# Substitutions in a minibinder against a VapC ribonuclease

The target is a VapC toxin family PIN domain ribonuclease from Methanosarcinales.

Target sequence: MKLFIDTSAFVARLDKKDACHDAAIEVFTAIARGIYKYNKLYTSNYVLDESVTHILYRRKRHDHAIQMLDLIVNSRYITMLWVTDDVQNRAILLFRKYTDQILSMTDCTSAVLMNEYGMDTIFTFDGDFNAIGFKIIPE

Starting binder sequence: MTLDEESDAVIEFALRVLAEVPASKEQQDRIDDYLFNVKIAGAPPPDEQRRLVAEFRAFLERVVRENQ

This is the structural model for those sequences.
């Protein structure tokens, strides 16, 4: 099964002080043990940018930002989807449409990519993805 | 046995230990951290991977002995 991994999941996994740290560990553990049947893991270059930049500014430590970069970029198990000009243009339209949701431009690019690649489930701690029709783990 | 085959065997051993051995919380956490690093975050270079696989097999063998 395919799973898109969001910024909040990566941040929570690496930041021991994140309120969702233990929950992120549990989900990644369930995937690694084979309890969750998500054997096709995806993210995007926009999520990479957001995740690395977040750690850099939140922690003020370049070495922690490099740890985030290496986790995502050097993984053979996480497929990096690319936000192309077409994906970005479609995400801009989506962002303009959802005036009642708190969705970032990155979130909109993730939604476009998930639809394009037939993914219905996202690993995130952002509840707004439910409002636009995606399943969220952890529940 | 190739490195890939040995790595897969150690992963399978780790999963059996988690299922069948009454390991401590600390021992279980160390096993889960290893599984994250080799199944999600990716493999280290071959020389380092061979050493880490051997070290972790030895660790799993100790977990089994300590919790007989």
């Amino acid at each position: 099964m395919k799973l898109f991994i969001d910024t909040s999941a990566f941040v929570a996994r690496l930041d021991k002080k994140d309120a969702c740290h233990d929950a992120a560990i549990e989900v990644f553990t369930a995937i690694a043990r084979g309890i969750y049947k998500y054997n096709k893991l995806y993210t995007s270059n926009y999520v990479l940018d957001e995740s690395v930049t977040h750690i850099l500014y939140r922690r003020k430590r370049h070495d922690h930002a490099i740890q985030m970069l290496d986790l995502i970029v050097n993984s053979r198990y996480i497929t990096m989807l690319w936000v192309t000009d077409d994906v970005q243009n479609r995400a801009i339209l989506l962002f303009r449409k959802y005036t009642d949701q708190i969705l970032s431009m990155t979130d909109c690019t993730s939604a476009v990519l998930m639809n394009e690649y037939g993914m219905d489930t996202i690993f995130t701690f952002d509840g707004d993805f439910n409002a636009i029709g995606f399943k969220i783990i952890p529940e | 046995m190739t490195l890939d085959e040995e790595s897969d065997a150690v992963i399978e051993f780790a999963l059996r230990v988690l299922a069948e051995v009454p390991a401590s919380k600390e021992q279980q956490d160390r096993i889960d951290d290893y599984l994250f690093n080799v199944k999600i975050a990716g493999a280290p270079p071959p020389d380092e991977q061979r050493r880490l696989v051997a070290e972790f097999r030895a660790f799993l063998e100790r977990v089994v002995r300590e919790n007989q």

All structures and binding effects here are model predictions, and experiments might show something different.

## L to V at position 18

Binder L18, in the first helix, rests against target R33. With valine, predicted binding is essentially unchanged, and the starting sequence remains the working design. V18 still reaches R33, so leucine's extra length appears dispensable.

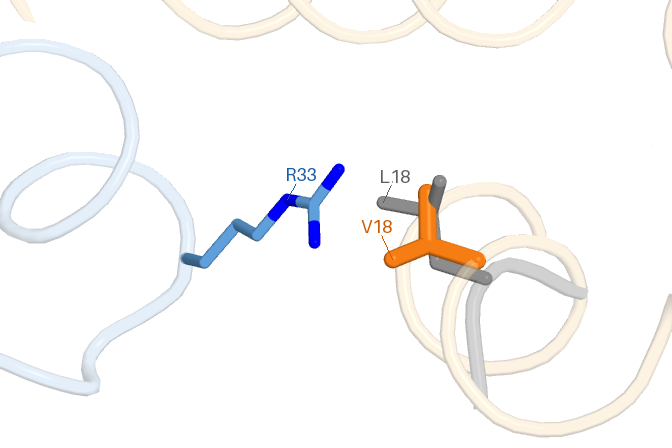
L to V at position 18 near target R33, with the old side chain gray, the new one orange and target residues blue. Each close-up shows one of several predicted models, with close polar atoms joined by dashes; some don't hold up in repeat predictions, and the text doesn't count them.

## I to V at position 40

In the second helix, binder I40 nestles against target F28, I31 and L41, while its backbone hydrogen-bonds to S75. Predicted binding is reduced by valine, so isoleucine stays. V40 keeps the hydrogen bond and F28 but trades I31 and L41 for A32. One carbon smaller, it probably fills this hydrophobic patch less completely.

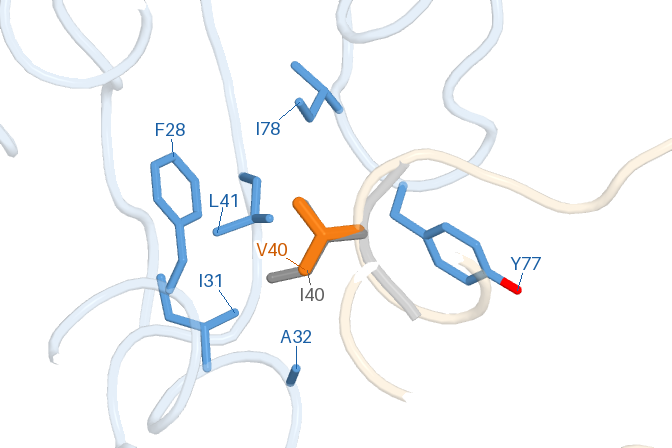
I to V at position 40, with target F28, I31, A32, L41, Y77 and I78.

## D to E at position 33

Binder D33, in the second helix, forms a salt bridge with target R13. Glutamate improves predicted binding and enters the working design. E33 makes the same ion pair, and its additional methylene may let the charges meet with less strain.

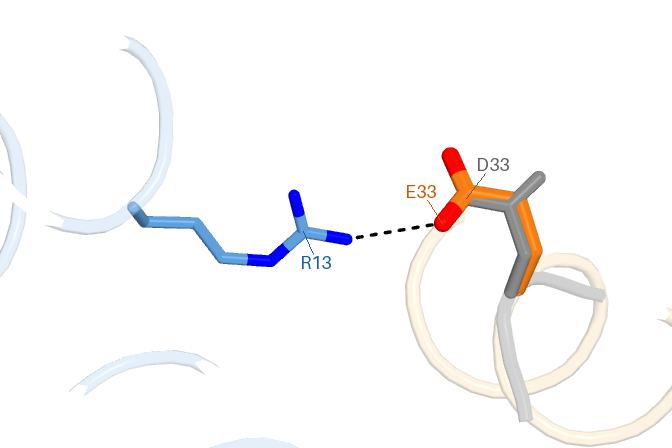
D to E at position 33, with target R13.

## E to R at position 33

Arginine now replaces binder E33, the partner of target R13. Predicted binding is greatly reduced, and glutamate is retained. The new side chain finds no lasting contact, while binder K39 moves from target A32 to Y77. Reversing the charge removes the salt bridge and probably adds repulsion from R13.

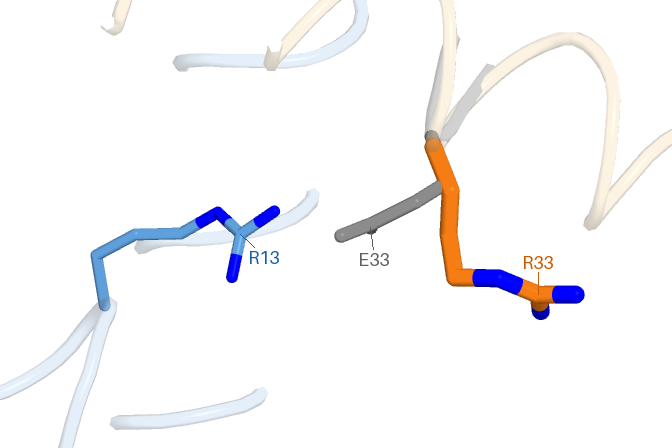
E to R at binder position 33, with target R13.

## F to Y at position 36

The ring of binder F36, in the second helix, lies against target R13, F28 and L71. Tyrosine sharply reduces predicted binding and is discarded. Y36 keeps R13 and F28 but loses L71. Its hydroxyl may be hard to accommodate in a close-fitting, largely nonpolar site.

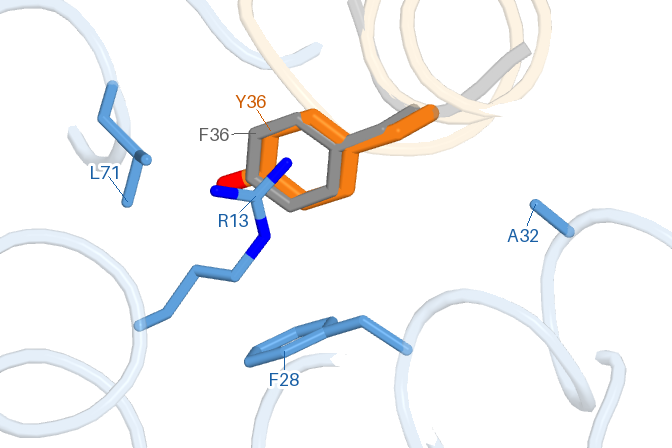
F to Y at position 36, with target R13, F28, A32 and L71.

## F to E at position 59

Binder F59 sits in the third helix and has no persistent target contact. Predicted binding is improved with glutamate, and this candidate becomes the working design. E59 also lies off the interface, but elsewhere binder D8 gains a salt bridge with target R76, and binder L35 settles against target A32 and R33. The effect seems indirect, perhaps through adjusted helix packing or a more negative binder facing an arginine-rich site.

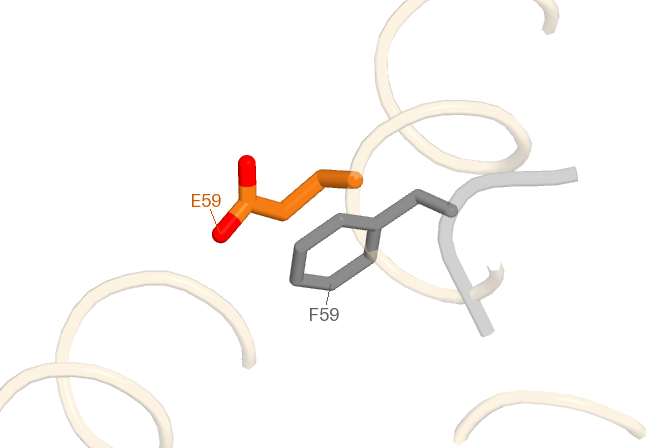
F to E at position 59, with no target residue near enough to draw.

## A to R at position 58

The neighboring binder residue, A58, likewise has no stable contact with the target. Arginine leaves predicted binding about the same and is not adopted. R58 finds no target partner either, which may be why its size and charge matter little.

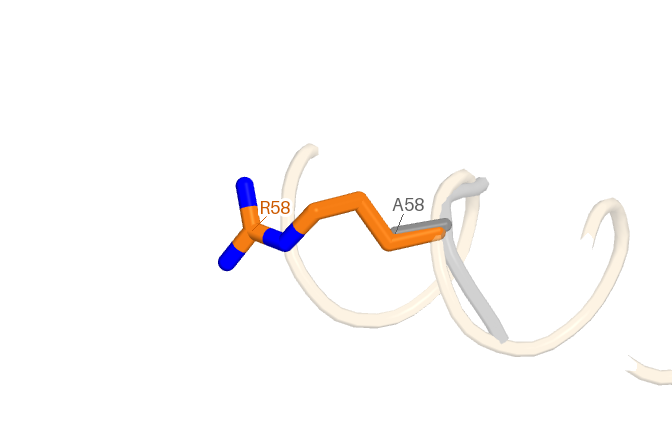
A to R at position 58, with no target residue within drawing range.

## F to L at position 36

This candidate puts leucine in place of the binder ring that touches target R13, F28 and L71. Predicted binding is greatly reduced, so F36 stays. L36 contacts target I25 and F28, and the salt bridge from binder E33 to target R13 disappears. The flat ring may both fill the site and hold R13 in position for that bridge.

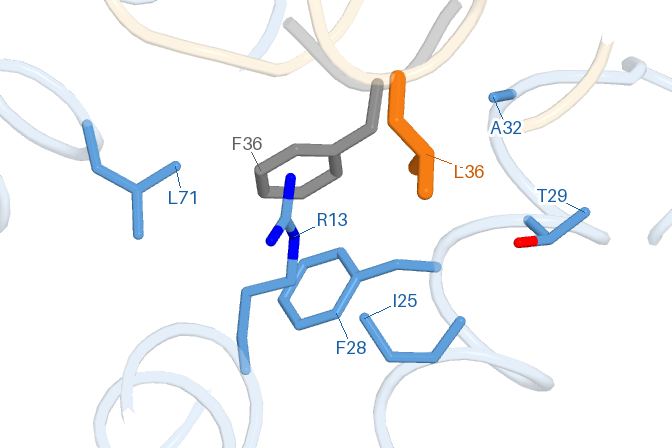
F to L at position 36, with target R13, I25, F28, T29, A32 and L71.

## S to T at position 7 and P to D at position 45

Binder S7, in the first helix, only grazes target R76, and binder P45, in a loop, makes no sustained target contact. Together the substitutions improve predicted binding, and both are carried forward.

T7 now leans on R76, while D45 has no regular partner. Binder P44 gains contact with target D70 as binder G42 loses its backbone hydrogen bond to that residue. Threonine's added methyl group or a reshaped loop could be responsible, but neither substitution is tested alone.

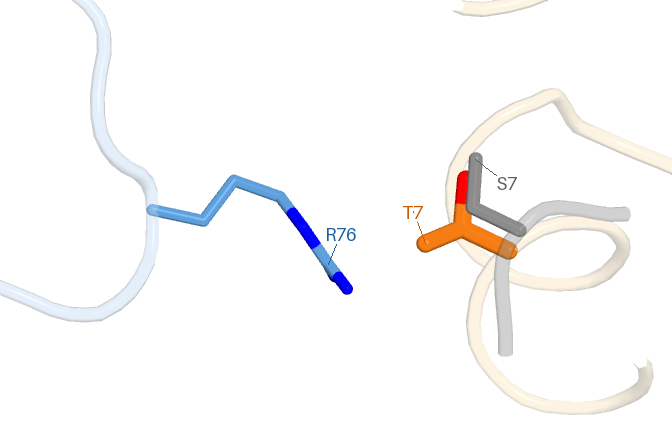
S to T at position 7, with target R76.

## L to Y at position 35

Binder L35, in the second helix, sits against target A32 and R33. With tyrosine, predicted binding is much reduced, and leucine is kept. Y35 retains both contacts and adds a hydrogen bond to the A32 backbone, but binder K39 loses its packing against A32. The larger ring may crowd this spot at a cost that the new bond cannot repay.

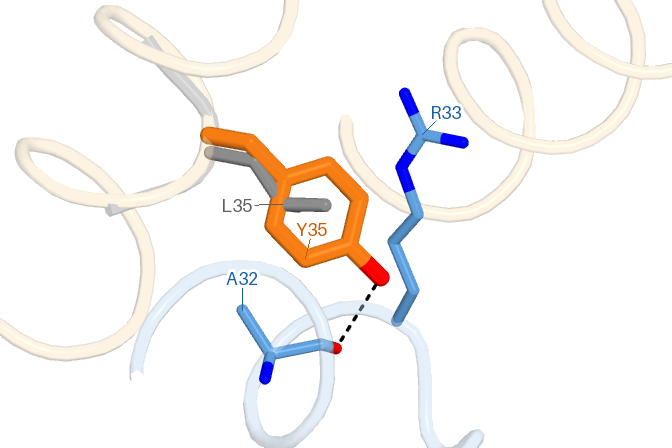
L to Y at position 35, with target A32 and R33.

## I to R at position 11

In the first helix, binder I11 has only marginal contact with target R76. Arginine reduces predicted binding and is set aside. R11 brushes target A32, R33 and G34, and the binder shifts. Binder D4 and I40 gain contacts, but T7 and D8 lose target R76, and L35 loses target A32. A positive charge near the target's arginines plausibly drives the rearrangement.

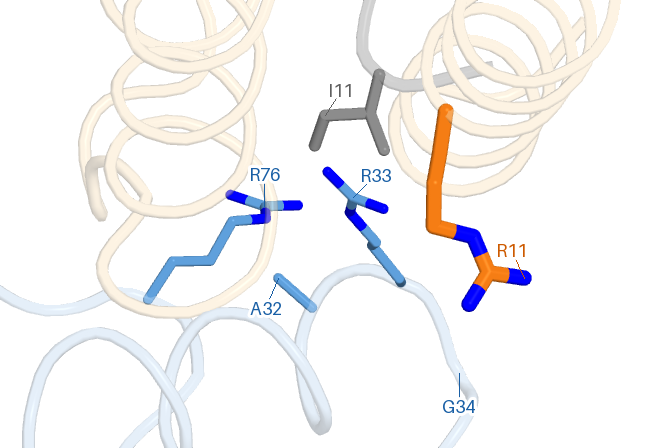
I to R at position 11, with target A32, R33, G34 and R76.

## D to E at position 4 and A to E at position 41

Binder D4, in the first helix, forms a salt bridge with target R76, while binder A41, in a loop, touches target L71. Predicted binding is greatly reduced, and neither substitution is kept.

E4 scarcely reaches R76. E41 keeps L71 and adds a backbone hydrogen bond with R76, yet binder T7 and D8 lose that arginine, and binder L35 loses target A32. Disruption around R76 is a likely cause, though it cannot be assigned to either substitution.

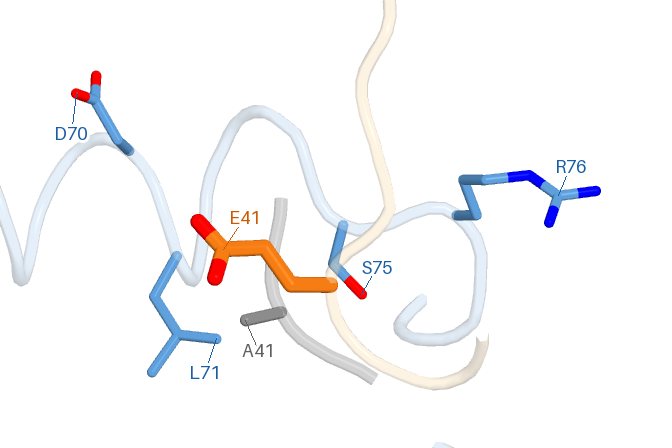
A to E at position 41, with target D70, L71, S75 and R76.

## D to G at position 8

Binder D8 supplies the first helix's other salt bridge to target R76. Predicted binding is reduced with glycine, so aspartate remains. G8 has no lasting target contact, binder T7 loses R76, and binder A41 and G42 lose target L71. Besides removing the charge, glycine may loosen the helix.

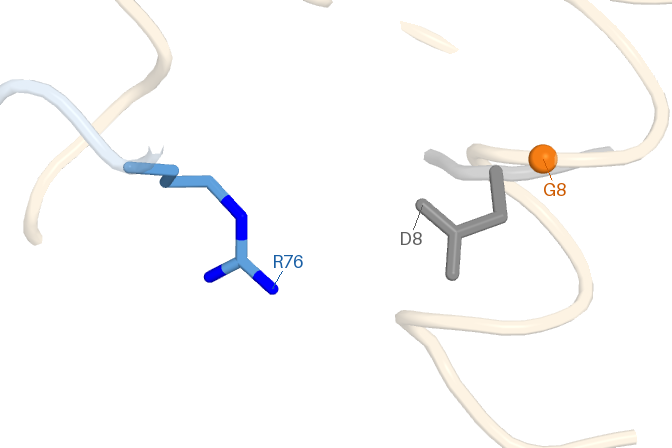
D to G at position 8, with target R76.

## L to N at position 18 and I to L at position 40

In the working design, L18 meets target R33, and I40 lies against target F28, A32 and Y77. The pair of substitutions reduces predicted binding and is dropped. Polar N18 only skims R33, whereas L40 keeps its partners, including the backbone bond to target S75, and adds I31. Binder T7 loses target R76. Weaker packing at 18 or altered branching at 40 could explain the result.

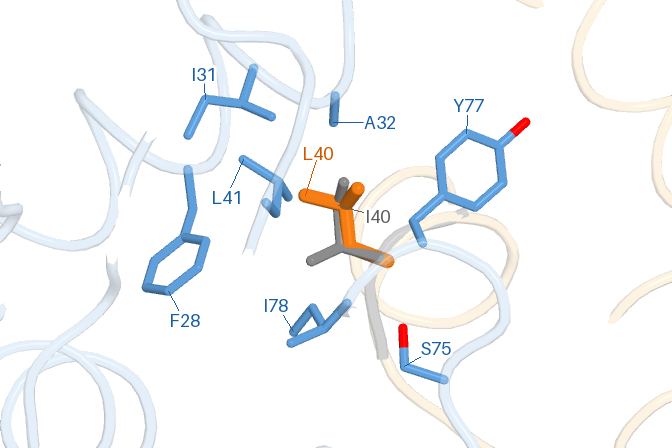
I to L at position 40, with target F28, I31, A32, L41, S75, Y77 and I78.

## D to Q at position 32

Binder D32, in the second helix, touches target T29 and forms a salt bridge with target R33. Glutamine brings a large reduction in predicted binding and is rejected. Q32 hydrogen-bonds to T29 and reaches target I25, but the bridge is gone. The binder repositions, gaining some contacts while T7 and D8 lose target R76 and L18 lets go of target R33. The aspartate probably helps set the binder's orientation.

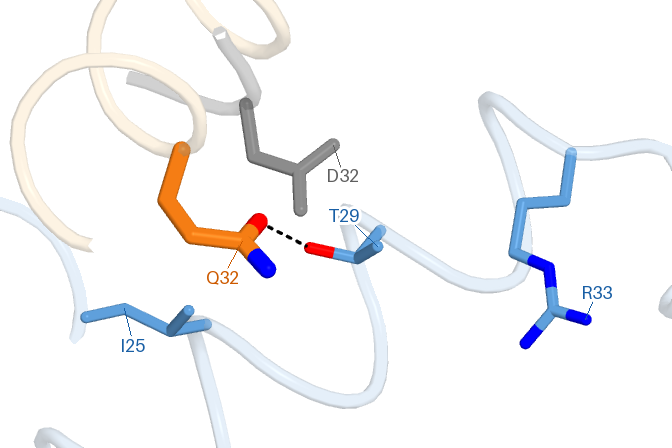
D to Q at position 32, with target I25, T29 and R33.

## D to E at position 32 and L to Y at position 35

Binder D32 and L35 both engage target R33, and also touch T29 and A32, respectively. Predicted binding is greatly reduced, leaving the working design as it is. E32 preserves the aspartate's contacts. Y35 hydrogen-bonds to the target A32 backbone but loses R33, and binder K39 again loses its packing on A32. Tyrosine alone causes a large reduction, so the effect of glutamate remains unknown.

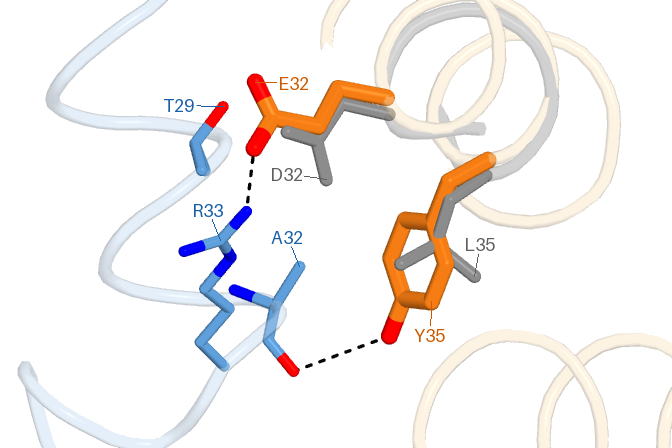
D to E at position 32 and L to Y at position 35, with target T29, A32 and R33.

## F to W at position 36

Tryptophan enlarges the binder ring that meets target R13, F28 and L71. Predicted binding is sharply reduced, and F36 is retained. W36 has the same partners, so its own contacts do not explain the loss. Elsewhere, binder T7 and D8 lose target R76, and binder L35 loses target A32, suggesting that the extra bulk disturbs the wider fit.

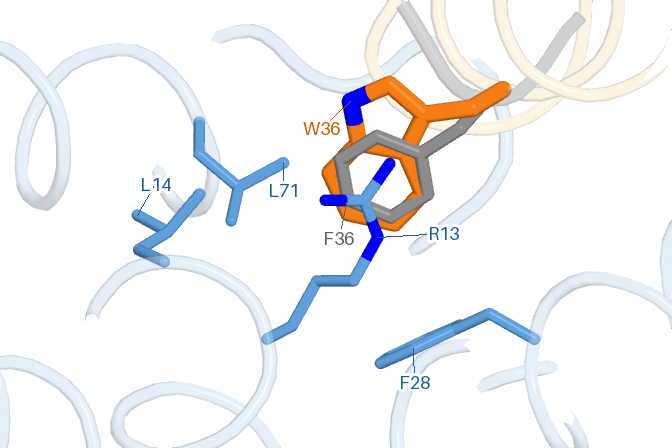
F to W at position 36, with target R13, L14, F28 and L71.

## The final design

The best design combines S to T at position 7, D to E at position 33, P to D at position 45 and F to E at position 59. Its predicted binding is greatly improved over the start, and its interface is modelled with confidence.

Final binder sequence: MTLDEETDAVIEFALRVLAEVPASKEQQDRIDEYLFNVKIAGAPDPDEQRRLVAEFRAELERVVRENQ

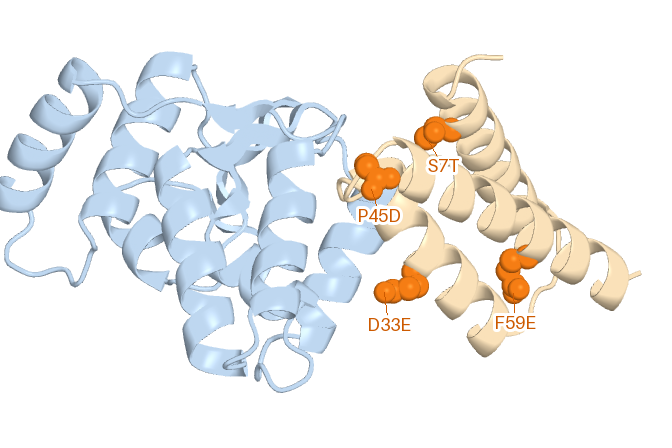
The final complex, with the target pale blue, the binder pale orange and side chains that differ from the start as orange spheres.

## What this target wants from a binder

The predictions favor a closely fitted hydrophobic center flanked by acidic residues. At the center, binder F36 and I40 share target F28. Phenylalanine is strongly preferred at 36 over tyrosine, leucine and tryptophan, and isoleucine at 40 over valine. Beside target A32 and R33, binder position 35 favors leucine over tyrosine, while position 18 accepts leucine or valine.

Around this center, the favored acids pair with target arginines: binder D32 with R33, E33 with R13, and D4 and D8 with R76. Length matters as well as charge, since glutamate is preferred to aspartate at 33. Binder T7 and D45 are favored as a pair, and E59 appears to help from a distance.

The predictions argue against removing the salt-bridging acids, placing arginine at binder position 11 or 33, or enlarging side chains at 35 and 36, even when a substitution offers a new hydrogen bond.